# A minibinder against a Bacillales peptidase, mutation by mutation

A phenylalanine on a loop, with leucines nearby, was the landmark of this site on a peptidase from Bacillales.

Target sequence: MAIKLKLNATSKTSLTDGTEQNLGDLQFDLKQFKLPKQFLFLANEVSIKADKERTPLGEYVETGTTTITFKVYDRALVELAIANQLTEYGSPITIVIENQDSLPILDSYEEDEFIPIIFNNLAVYPKKVQKKTYANGSMIDTWQFAELKVSASTYKIGE

Starting minibinder, 89 residues: GKEYYIIPFLYNEPSGEYAMAFAEAKSAKELKEIILEFIKENPDKKDVKILIYEKGSKKPSYVYKIDKKGNVKFLPGPDNKPLLEFDNQ

Predicted structure:
């Protein structure tokens, strides 16, 4: 019997027993990725967004927590770049910290100061994104798992 | 029997884009058939990780790699016991 794989499956799929599986909740094996041993970030690259939930009427209301997004650099690469008077510090990694009750205190750091940070419970998830592709003379929208989401449960700045 | 999912982690080099596939299996035999069929249908896909999840789990229970030669290698997990064995050469 032919066994079917669904390439670029949707974020939700119905299983044969009728339950739904959110594929975006499945974690990758962290050993797949060569993550930096030490992370640095710039205060002006931090993003803070109020968490929201959708009401039954389709409106979005704030839940009272925040999602904080850091763009982090490999400390070894930053130090190497500075030592060679270069301004390219490697590609940053975006790390998302959800459901936070408090905000980072960043006002004591200079604009161009690289700040150490430690994360707890790093995890990598598949991220589905909408892509436009050209097919049969027209642009069509497709949903593909073509990005990664890196998350952590908590963080500690200055270490 | 136990139910399993797999997500092969695929690249579209040189763009660095990812392509991911999903399948259900209800037995270890069916899982092995799915993996072998993937290798047969995709002979040019190398260095691909295959993650096997037990139903209800959000973390992989078993991880395999299709190496650059097309052989299937078990990558040690927390219990270090493979679910599936392959005839590699």
């Amino acid at each position: 019997m032919a066994i079917k794989l669904k390439l670029n499956a949707t974020s939700k799929t119905s299983l044969t027993d009728g339950t739904e599986q959110n594929l975006g909740d499945l974690q990758f094996d962290l050993k797949q990725f060569k993550l930096p041993k030490q992370f640095l970030f710039l205060a002006n690259e931090v993003s803070i967004k109020a968490d929201k939930e959708r009401t039954p009427l389709g409106e979005y209301v704030e839940t009272g927590t925040t999602t904080i997004t850091f763009k982090v650099y490999d400390r070894a690469l930053v130090e190497l770049a500075i030592a060679n008077q270069l301004t390219e510090y490697g590609s940053p990694i975006t790390i998302v910290i959800e459901n936070q009750d408090s905000l980072p205190i960043l006002d004591s750091y200079e604009e161009d100061e690289f700040i150490p940070i430690i994360f707890n419970n790093l995890a990598v998830y598949p991220k589905k994104v909408q892509k436009k592709t050209y097919a049969n003379g027209s642009m069509i929208d497709t949903w593909q798992f073509a990005e990664l989401k890196v998350s952590a449960s908590t963080y500690k700045i200055g270490e | 029997g136990k139910e399993y999912y797999i997500i092969p982690f695929l690249y579209n080099e040189p763009s660095g884009e990812y392509a991911m596939a999903f399948a259900e299996a209800k037995s270890a035999k069916e899982l092995k058939e799915i993996i072998l069929e993937f290798i047969k249908e995709n002979p040019d896909k190398k260095d691909v990780k295959i993650l096997i999840y037990e139903k209800g789990s959000k973390k992989p229970s078993y991880v395999y790699k299709i190496d650059k030669k097309g052989n299937v290698k078990f990558l040690p997990g927390p219990d270090n016991k493979p679910l599936l064995e392959f005839d590699n050469q």

All structures and outcomes here were predicted computationally, and none was tested by experiment.

That phenylalanine, target Phe28, lay against Met20 and Leu51 on the binder's second and third strands. The second strand also made a backbone hydrogen bond to target Lys6, while the binder's first helix covered target Ile3 and Leu5. Each step mutated the running best binder and was compared with it.

## Step 1: F9E+F22Q+Y53L

Binder Phe9 had no stable contact. Phe22 packed against target Thr13 and Leu23 and paired backbones with Lys6, while binder Tyr53 lay on target Leu26 and hydrogen-bonded to the Gln27 backbone. Predicted affinity fell steeply, and the start remained the running best. The variant could not be placed reliably. Losing aromatic packing was a plausible cause, although the mutations could not be judged separately.

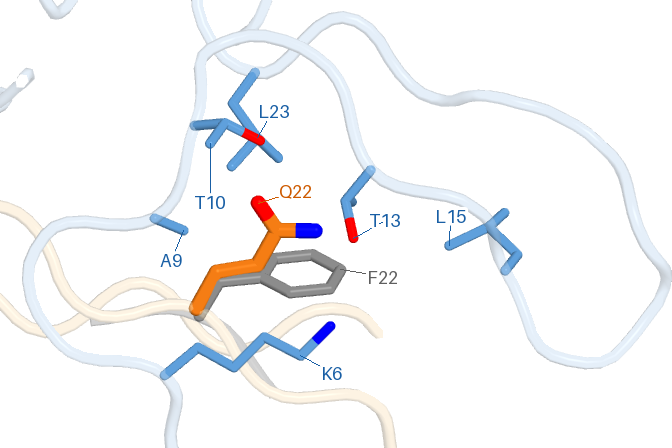
F22Q laid onto the earlier pose, with the old side chain gray, the new one orange, and target residues including Lys6, Thr13 and Leu23 blue. Here and below, any dashes link polar atoms that lie close in one sampled model; the discussion ignores those that don't recur across predictions.

## Step 2: I6F+F22Y+Y53W

Binder Ile6 made no lasting contact, Phe22 rested on target Thr13 and Leu23, and binder Tyr53 met target Leu26. The calculation strongly disfavored the combination, and it was dropped. No dependable binding mode emerged. Every replacement was larger than the original, so crowding may have been responsible.

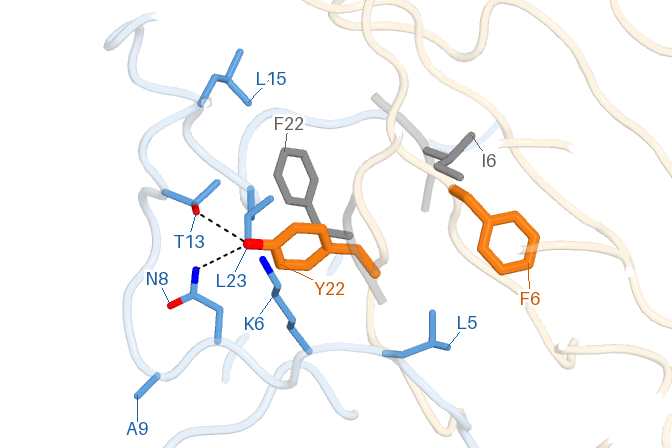
F22Y and I6F, with target Lys6, Thr13, Leu15 and Leu23.

## Step 3: L51F

Leu51, on the binder's third strand, touched target Phe28. Predicted affinity rose, and L51F was carried forward. The new ring kept that contact and extended to target Asp29, Gln32 and Phe33, while binder Val63 and Leu75 gained packing on target Gln32. A broad aromatic face probably covered this partly aromatic patch more fully than leucine could.

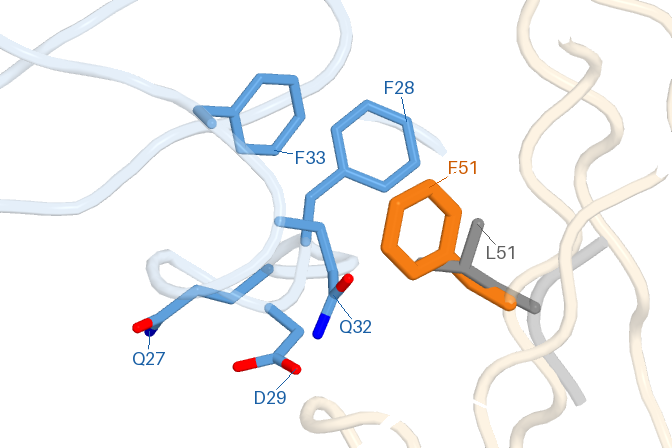
L51F beside target Phe28, Asp29, Gln32 and Phe33.

## Step 4: F38V

From the binder's first helix, Phe38 leaned on target Leu5. The mutation was predicted to be harmful and was not kept. Valine only grazed target Ile3, and binder Lys49 lost a hydrogen bond to the target Gln32 backbone. Although still hydrophobic, the side chain was apparently too short to reach its former partner.

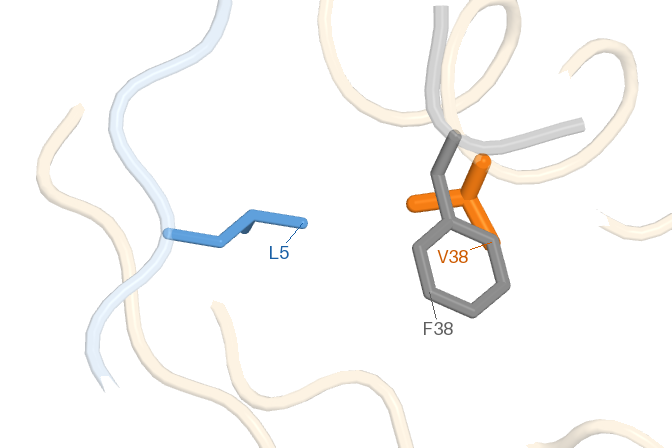
F38V with target Leu5.

## Step 5: Y53A

Binder Tyr53 lay across target Leu26 and Gln27, hydrogen-bonding to the latter's backbone. With alanine, predicted affinity was lower, so tyrosine stayed. Ala53 scarcely reached target Leu26, and binder Phe51, Pro60 and Val63 all lost contact with target Asp29. The tyrosine therefore seemed to help seat this whole stretch of target loop.

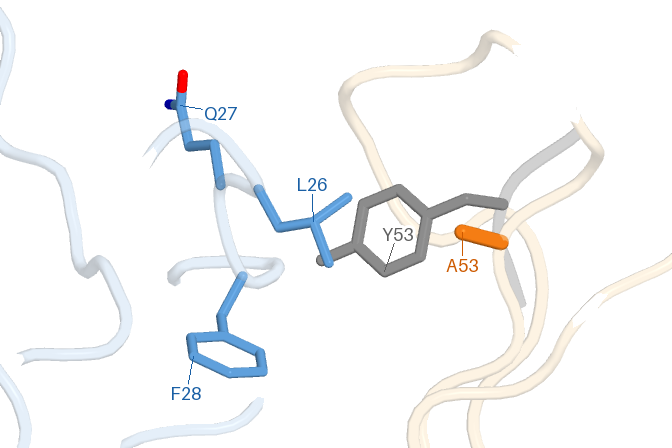
Y53A beside target Leu26, Gln27 and Phe28.

## Step 6: L10M+A21R

Leu10, on the binder's first strand, had no regular partner, and Ala21, on the second, sat against target Leu5 and Leu7. The pair was disfavored by the calculation and set aside. Met10 reached target Phe33 and Arg21 retained alanine's partners, so the contacts did not explain the decline. Placing a charge against leucines may have carried a desolvation cost.

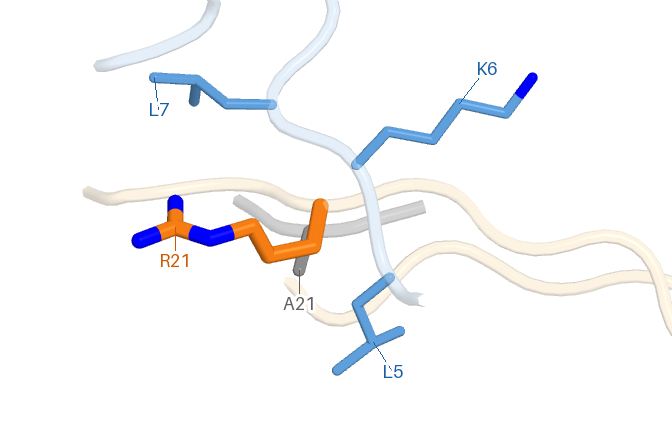
A21R with target Leu5, Lys6 and Leu7.

## Step 7: P8I+E33V

Neither Pro8, in the binder's first strand, nor Glu33, in its first helix, engaged the target consistently. Predicted affinity was higher, and this became the running best.

Ile8 packed against target Leu26 and Phe28, whereas Val33 found no steady partner. Binder Phe9 gained target Leu5, and binder Leu10 gained target Phe28. In exchange, binder Glu24 and Lys49 lost hydrogen bonds to the target backbone, and Phe51 left target Phe33. Proline lacks the amide hydrogen used in sheet pairing, so isoleucine plausibly regularized the strand while adding hydrophobic surface, though its effect was not isolated.

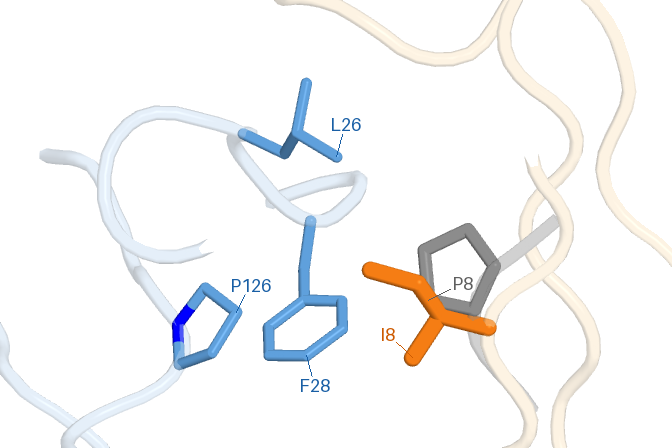
P8I with target Leu26, Phe28 and Pro126.

## Step 8: A21I+E30D+S57W

Binder Ala21 contacted target Leu5, the binder's helical Glu30 had no persistent contact, and its loop residue Ser57 brushed target Leu26. The set was predicted to be very harmful and was discarded. Without a trustworthy pose, the cause remained open. As in step 6, position 21 had grown, which hinted at limited room there.

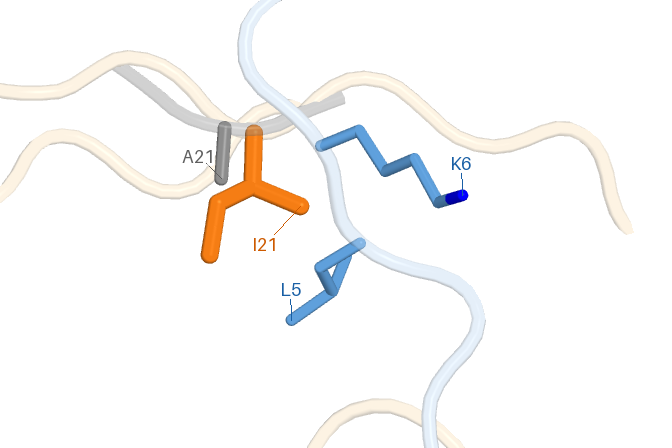
A21I laid onto the earlier pose, with target Leu5 and Lys6.

## Step 9: Y18L+A19S+E24D

Along the binder's second strand, Tyr18 rested on target Leu148, Ala19 had no stable partner, and Glu24 by now only skimmed target Thr13 and Ser14. The calculation favored this variant, and all three mutations were carried forward.

Leu18 contacted target Glu147 and Leu148, while Ser19 stayed unengaged. Asp24 packed against target Leu15 and hydrogen-bonded to the side chain and backbone of Thr16. Binder Tyr4 also gained bonds to the backbone of target Thr16 and Asp17, although binder Lys58 left target Asp25. The shorter acid probably suited the geometry of this loop, but the gain belonged to the mutations jointly.

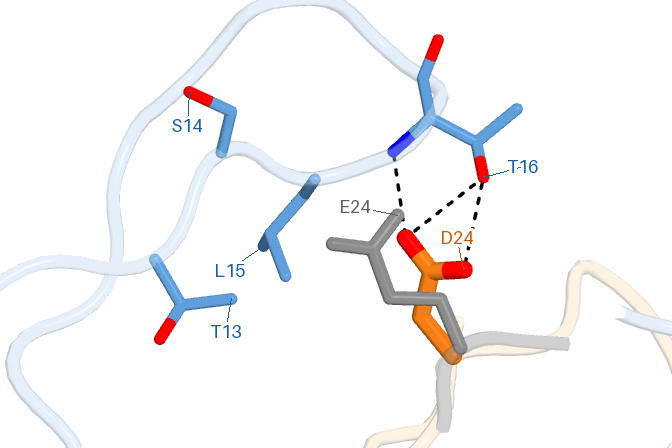
E24D beside target Thr13, Ser14, Leu15 and Thr16.

## Step 10: F9L

Binder Phe9 lay against target Leu5. Predicted affinity was essentially unchanged, and the running best kept phenylalanine. Leu9 made no steady contact, but binder Met20 reached target Glu147 and binder Phe51 regained target Phe33. Either the ring contributed little or these adjustments compensated for it.

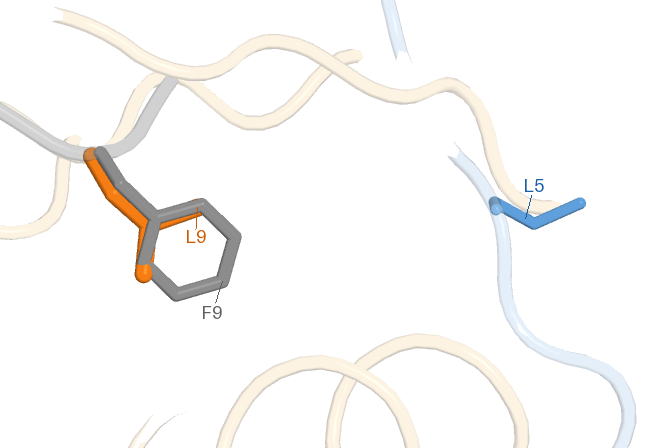
F9L with target Leu5.

## Step 11: L18A+E37L

Binder Leu18 covered target Glu147 and Leu148, and Glu37, on the binder's first helix, hydrogen-bonded to the target Ile3 backbone. Predicted affinity was far lower, and neither mutation was retained. Ala18 merely brushed target Ala146, as Leu37 did target Ile3. Binder Leu75 picked up target Gln32, apparently too little to offset the loss of both packing and a polar anchor.

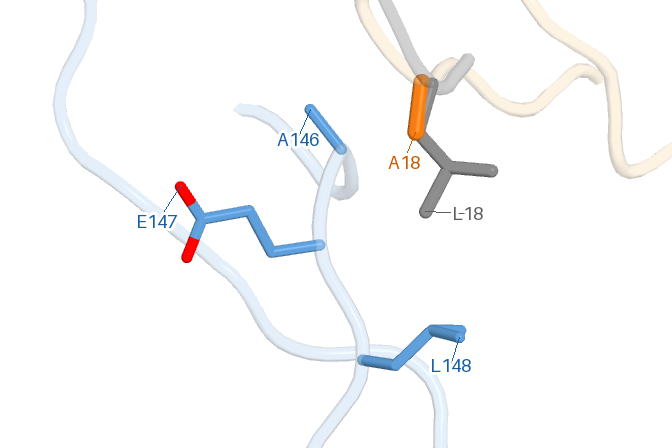
L18A with target Ala146, Glu147 and Leu148.

## Step 12: Y53P

Binder Tyr53 still packed against target Leu26 and Gln27 and bonded to the Gln27 backbone. Proline was heavily disfavored by the calculation, leaving the running best unchanged. No reliable complex was obtained. Besides removing the ring, as alanine had, proline probably distorted the third strand, which would account for the larger penalty.

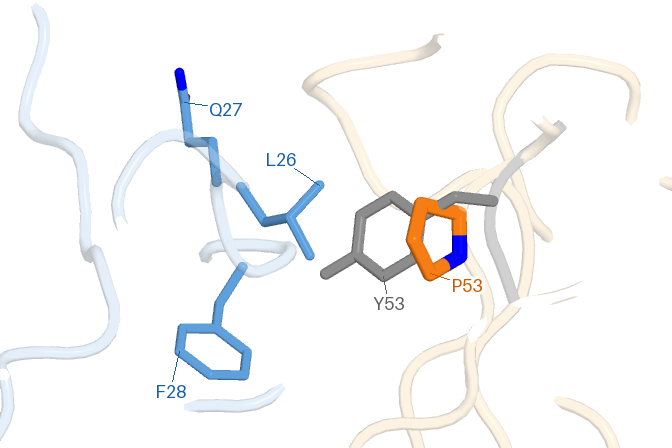
Y53P beside target Leu26, Gln27 and Phe28.

## Step 13: L18Q+E37K+G77E

In the binder, Leu18 met target Glu147 and Leu148, Glu37 bonded to the target Ile3 backbone, and loop residue Gly77 lightly touched target Lys31. Predicted affinity fell, and the variant was dropped.

Gln18 kept only target Leu148, and Lys37 contacted target Ile3 without the hydrogen bond. Glu77 formed a salt bridge with target Lys31 but also approached target Asp29, where repulsion may have cancelled the benefit. Binder Tyr4 and Lys55 lost hydrogen bonds to target Asp17 and Thr19, respectively, so several losses may have added up.

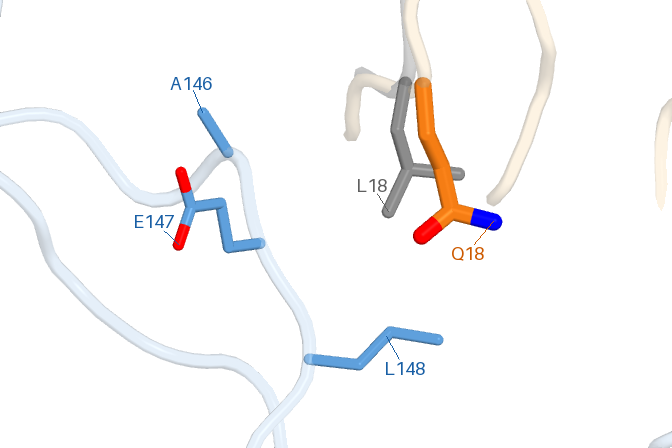
L18Q with target Ala146, Glu147 and Leu148.

## Step 14: D24N

Binder Asp24 sat on target Leu15 and hydrogen-bonded to Thr16. Its amide counterpart was predicted to be severely harmful, so aspartate stayed. Asn24 bonded instead to target Thr13 and the Ser14 backbone, and binder Tyr4 lost its hold on target Thr16 and Asp17. New packing on target Ile3 and Asp25 did not compensate. Asparagine removes the charge and swaps an acceptor oxygen for a donor group, which likely broke up the network around target Thr16.

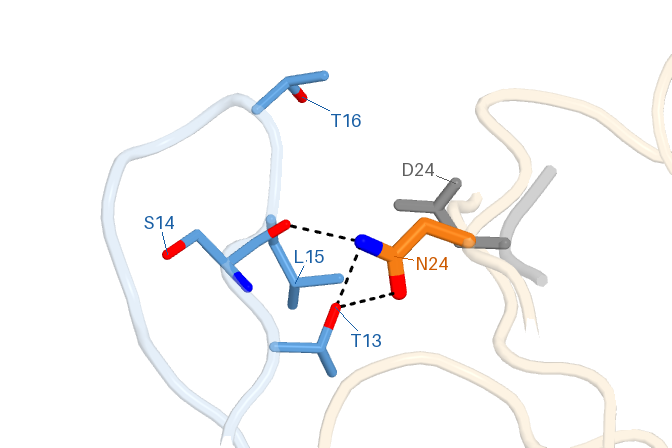
D24N beside target Thr13, Ser14, Leu15 and Thr16.

## Step 15: L18F+K26R

Binder Leu18 lay on target Glu147 and Leu148, while Lys26, in a binder loop, just reached target Thr16. The calculation disfavored the pair, and it was not adopted. Phe18 added target Ala146 to leucine's partners, and Arg26 only grazed target Thr16 and Asp17. These contacts offered no clear explanation.

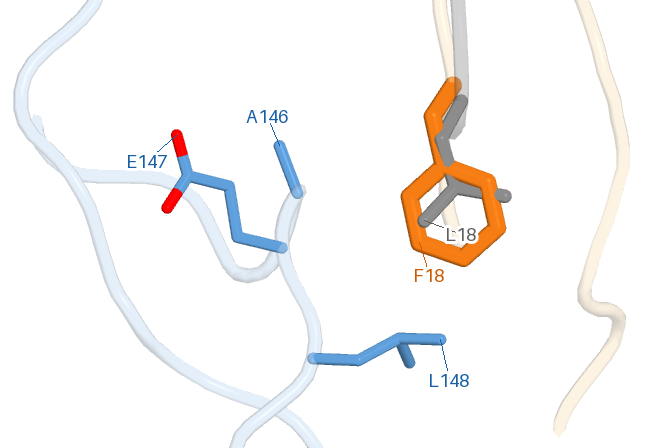
L18F with target Ala146, Glu147 and Leu148.

## Step 16: L18F+V33E

The same replacement of binder Leu18, beside target Glu147 and Leu148, was paired with reversion of binder Val33, which lightly touched target Met1. Predicted affinity was lower, and the running best stood. Phe18 again added target Ala146, Glu33 skimmed target Ile3, and binder Met20 gained target Glu147. The shared mutation suggested that a ring fitted less well than leucine despite touching more, although L18F was never tried alone.

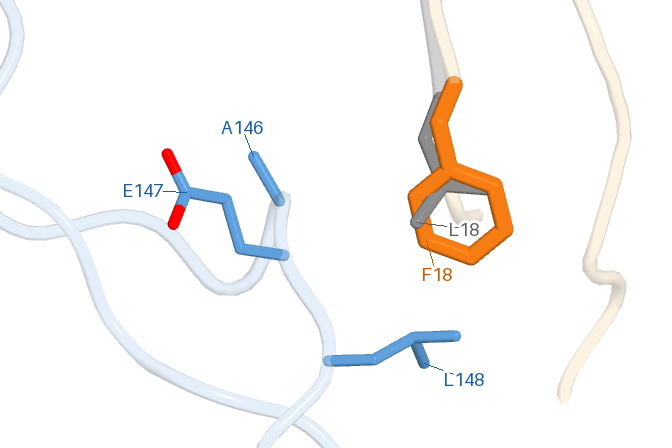
L18F in this variant, beside target Ala146, Glu147 and Leu148.

## Step 17: Y11K+Y53V

Tyr11, on the binder's first strand, made glancing contact with target Leu7, and binder Tyr53 held target Leu26 and Gln27. Predicted affinity fell sharply, and the pair was rejected. Val53 retained only target Leu26, and the binder shifted. Its Tyr4 lost target Leu15, Thr16 and Asp17, while its Glu3 and Tyr5 made new contacts. Losing the grip on target Gln27 may have let it slide, though Y11K could have contributed.

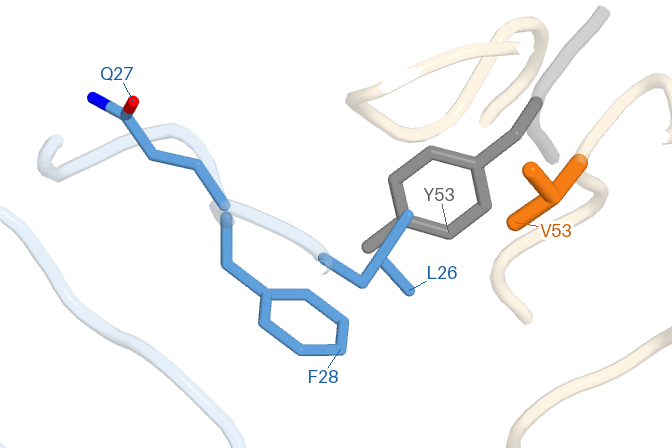
Y53V beside target Leu26, Gln27 and Phe28.

## The overall best design

The best variant came from step 9 and carried P8I+Y18L+A19S+E24D+E33V+L51F. Its predicted affinity was far higher than that of the start, and its interface was modelled with confidence.

Final sequence: GKEYYIIIFLYNEPSGELSMAFADAKSAKELKVIILEFIKENPDKKDVKIFIYEKGSKKPSYVYKIDKKGNVKFLPGPDNKPLLEFDNQ

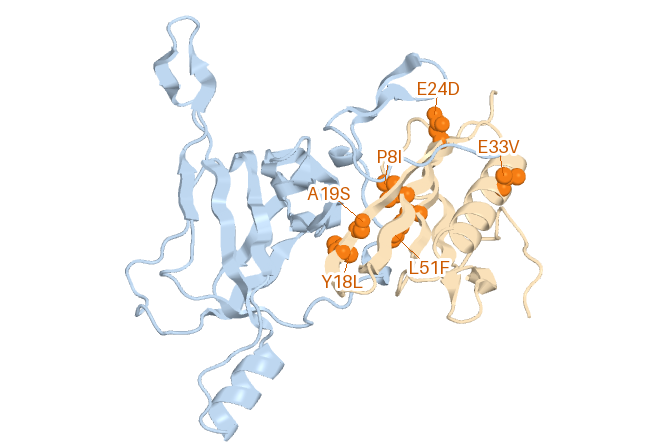
The whole final complex, with the target pale blue, the binder pale orange, and side chains that differ from the start as orange spheres.

## What this target wanted from a binder

The predictions favored hydrophobic cover over target Leu26 and Phe28, supplied by binder Ile8, Leu10, Met20, Phe51 and Tyr53. Single mutations supported phenylalanine over leucine at binder position 51 and tyrosine over alanine or proline at 53. Around target Thr16 the preference was polar and specific: aspartate at binder position 24, accompanied by Tyr4, did far better than asparagine.

Against target Leu5, the calculation preferred phenylalanine to valine at binder position 38, whereas position 9 tolerated leucine. Combined mutations pointed more tentatively to leucine at binder position 18, a small residue at 21, phenylalanine at 22 and a hydrogen-bonding glutamate at 37.

The predictions argued against shortening the packing side chains at binder positions 18, 38 and 53, putting proline in interface strands, neutralizing Asp24, or assuming that a larger side chain would help simply because it touched more of the target.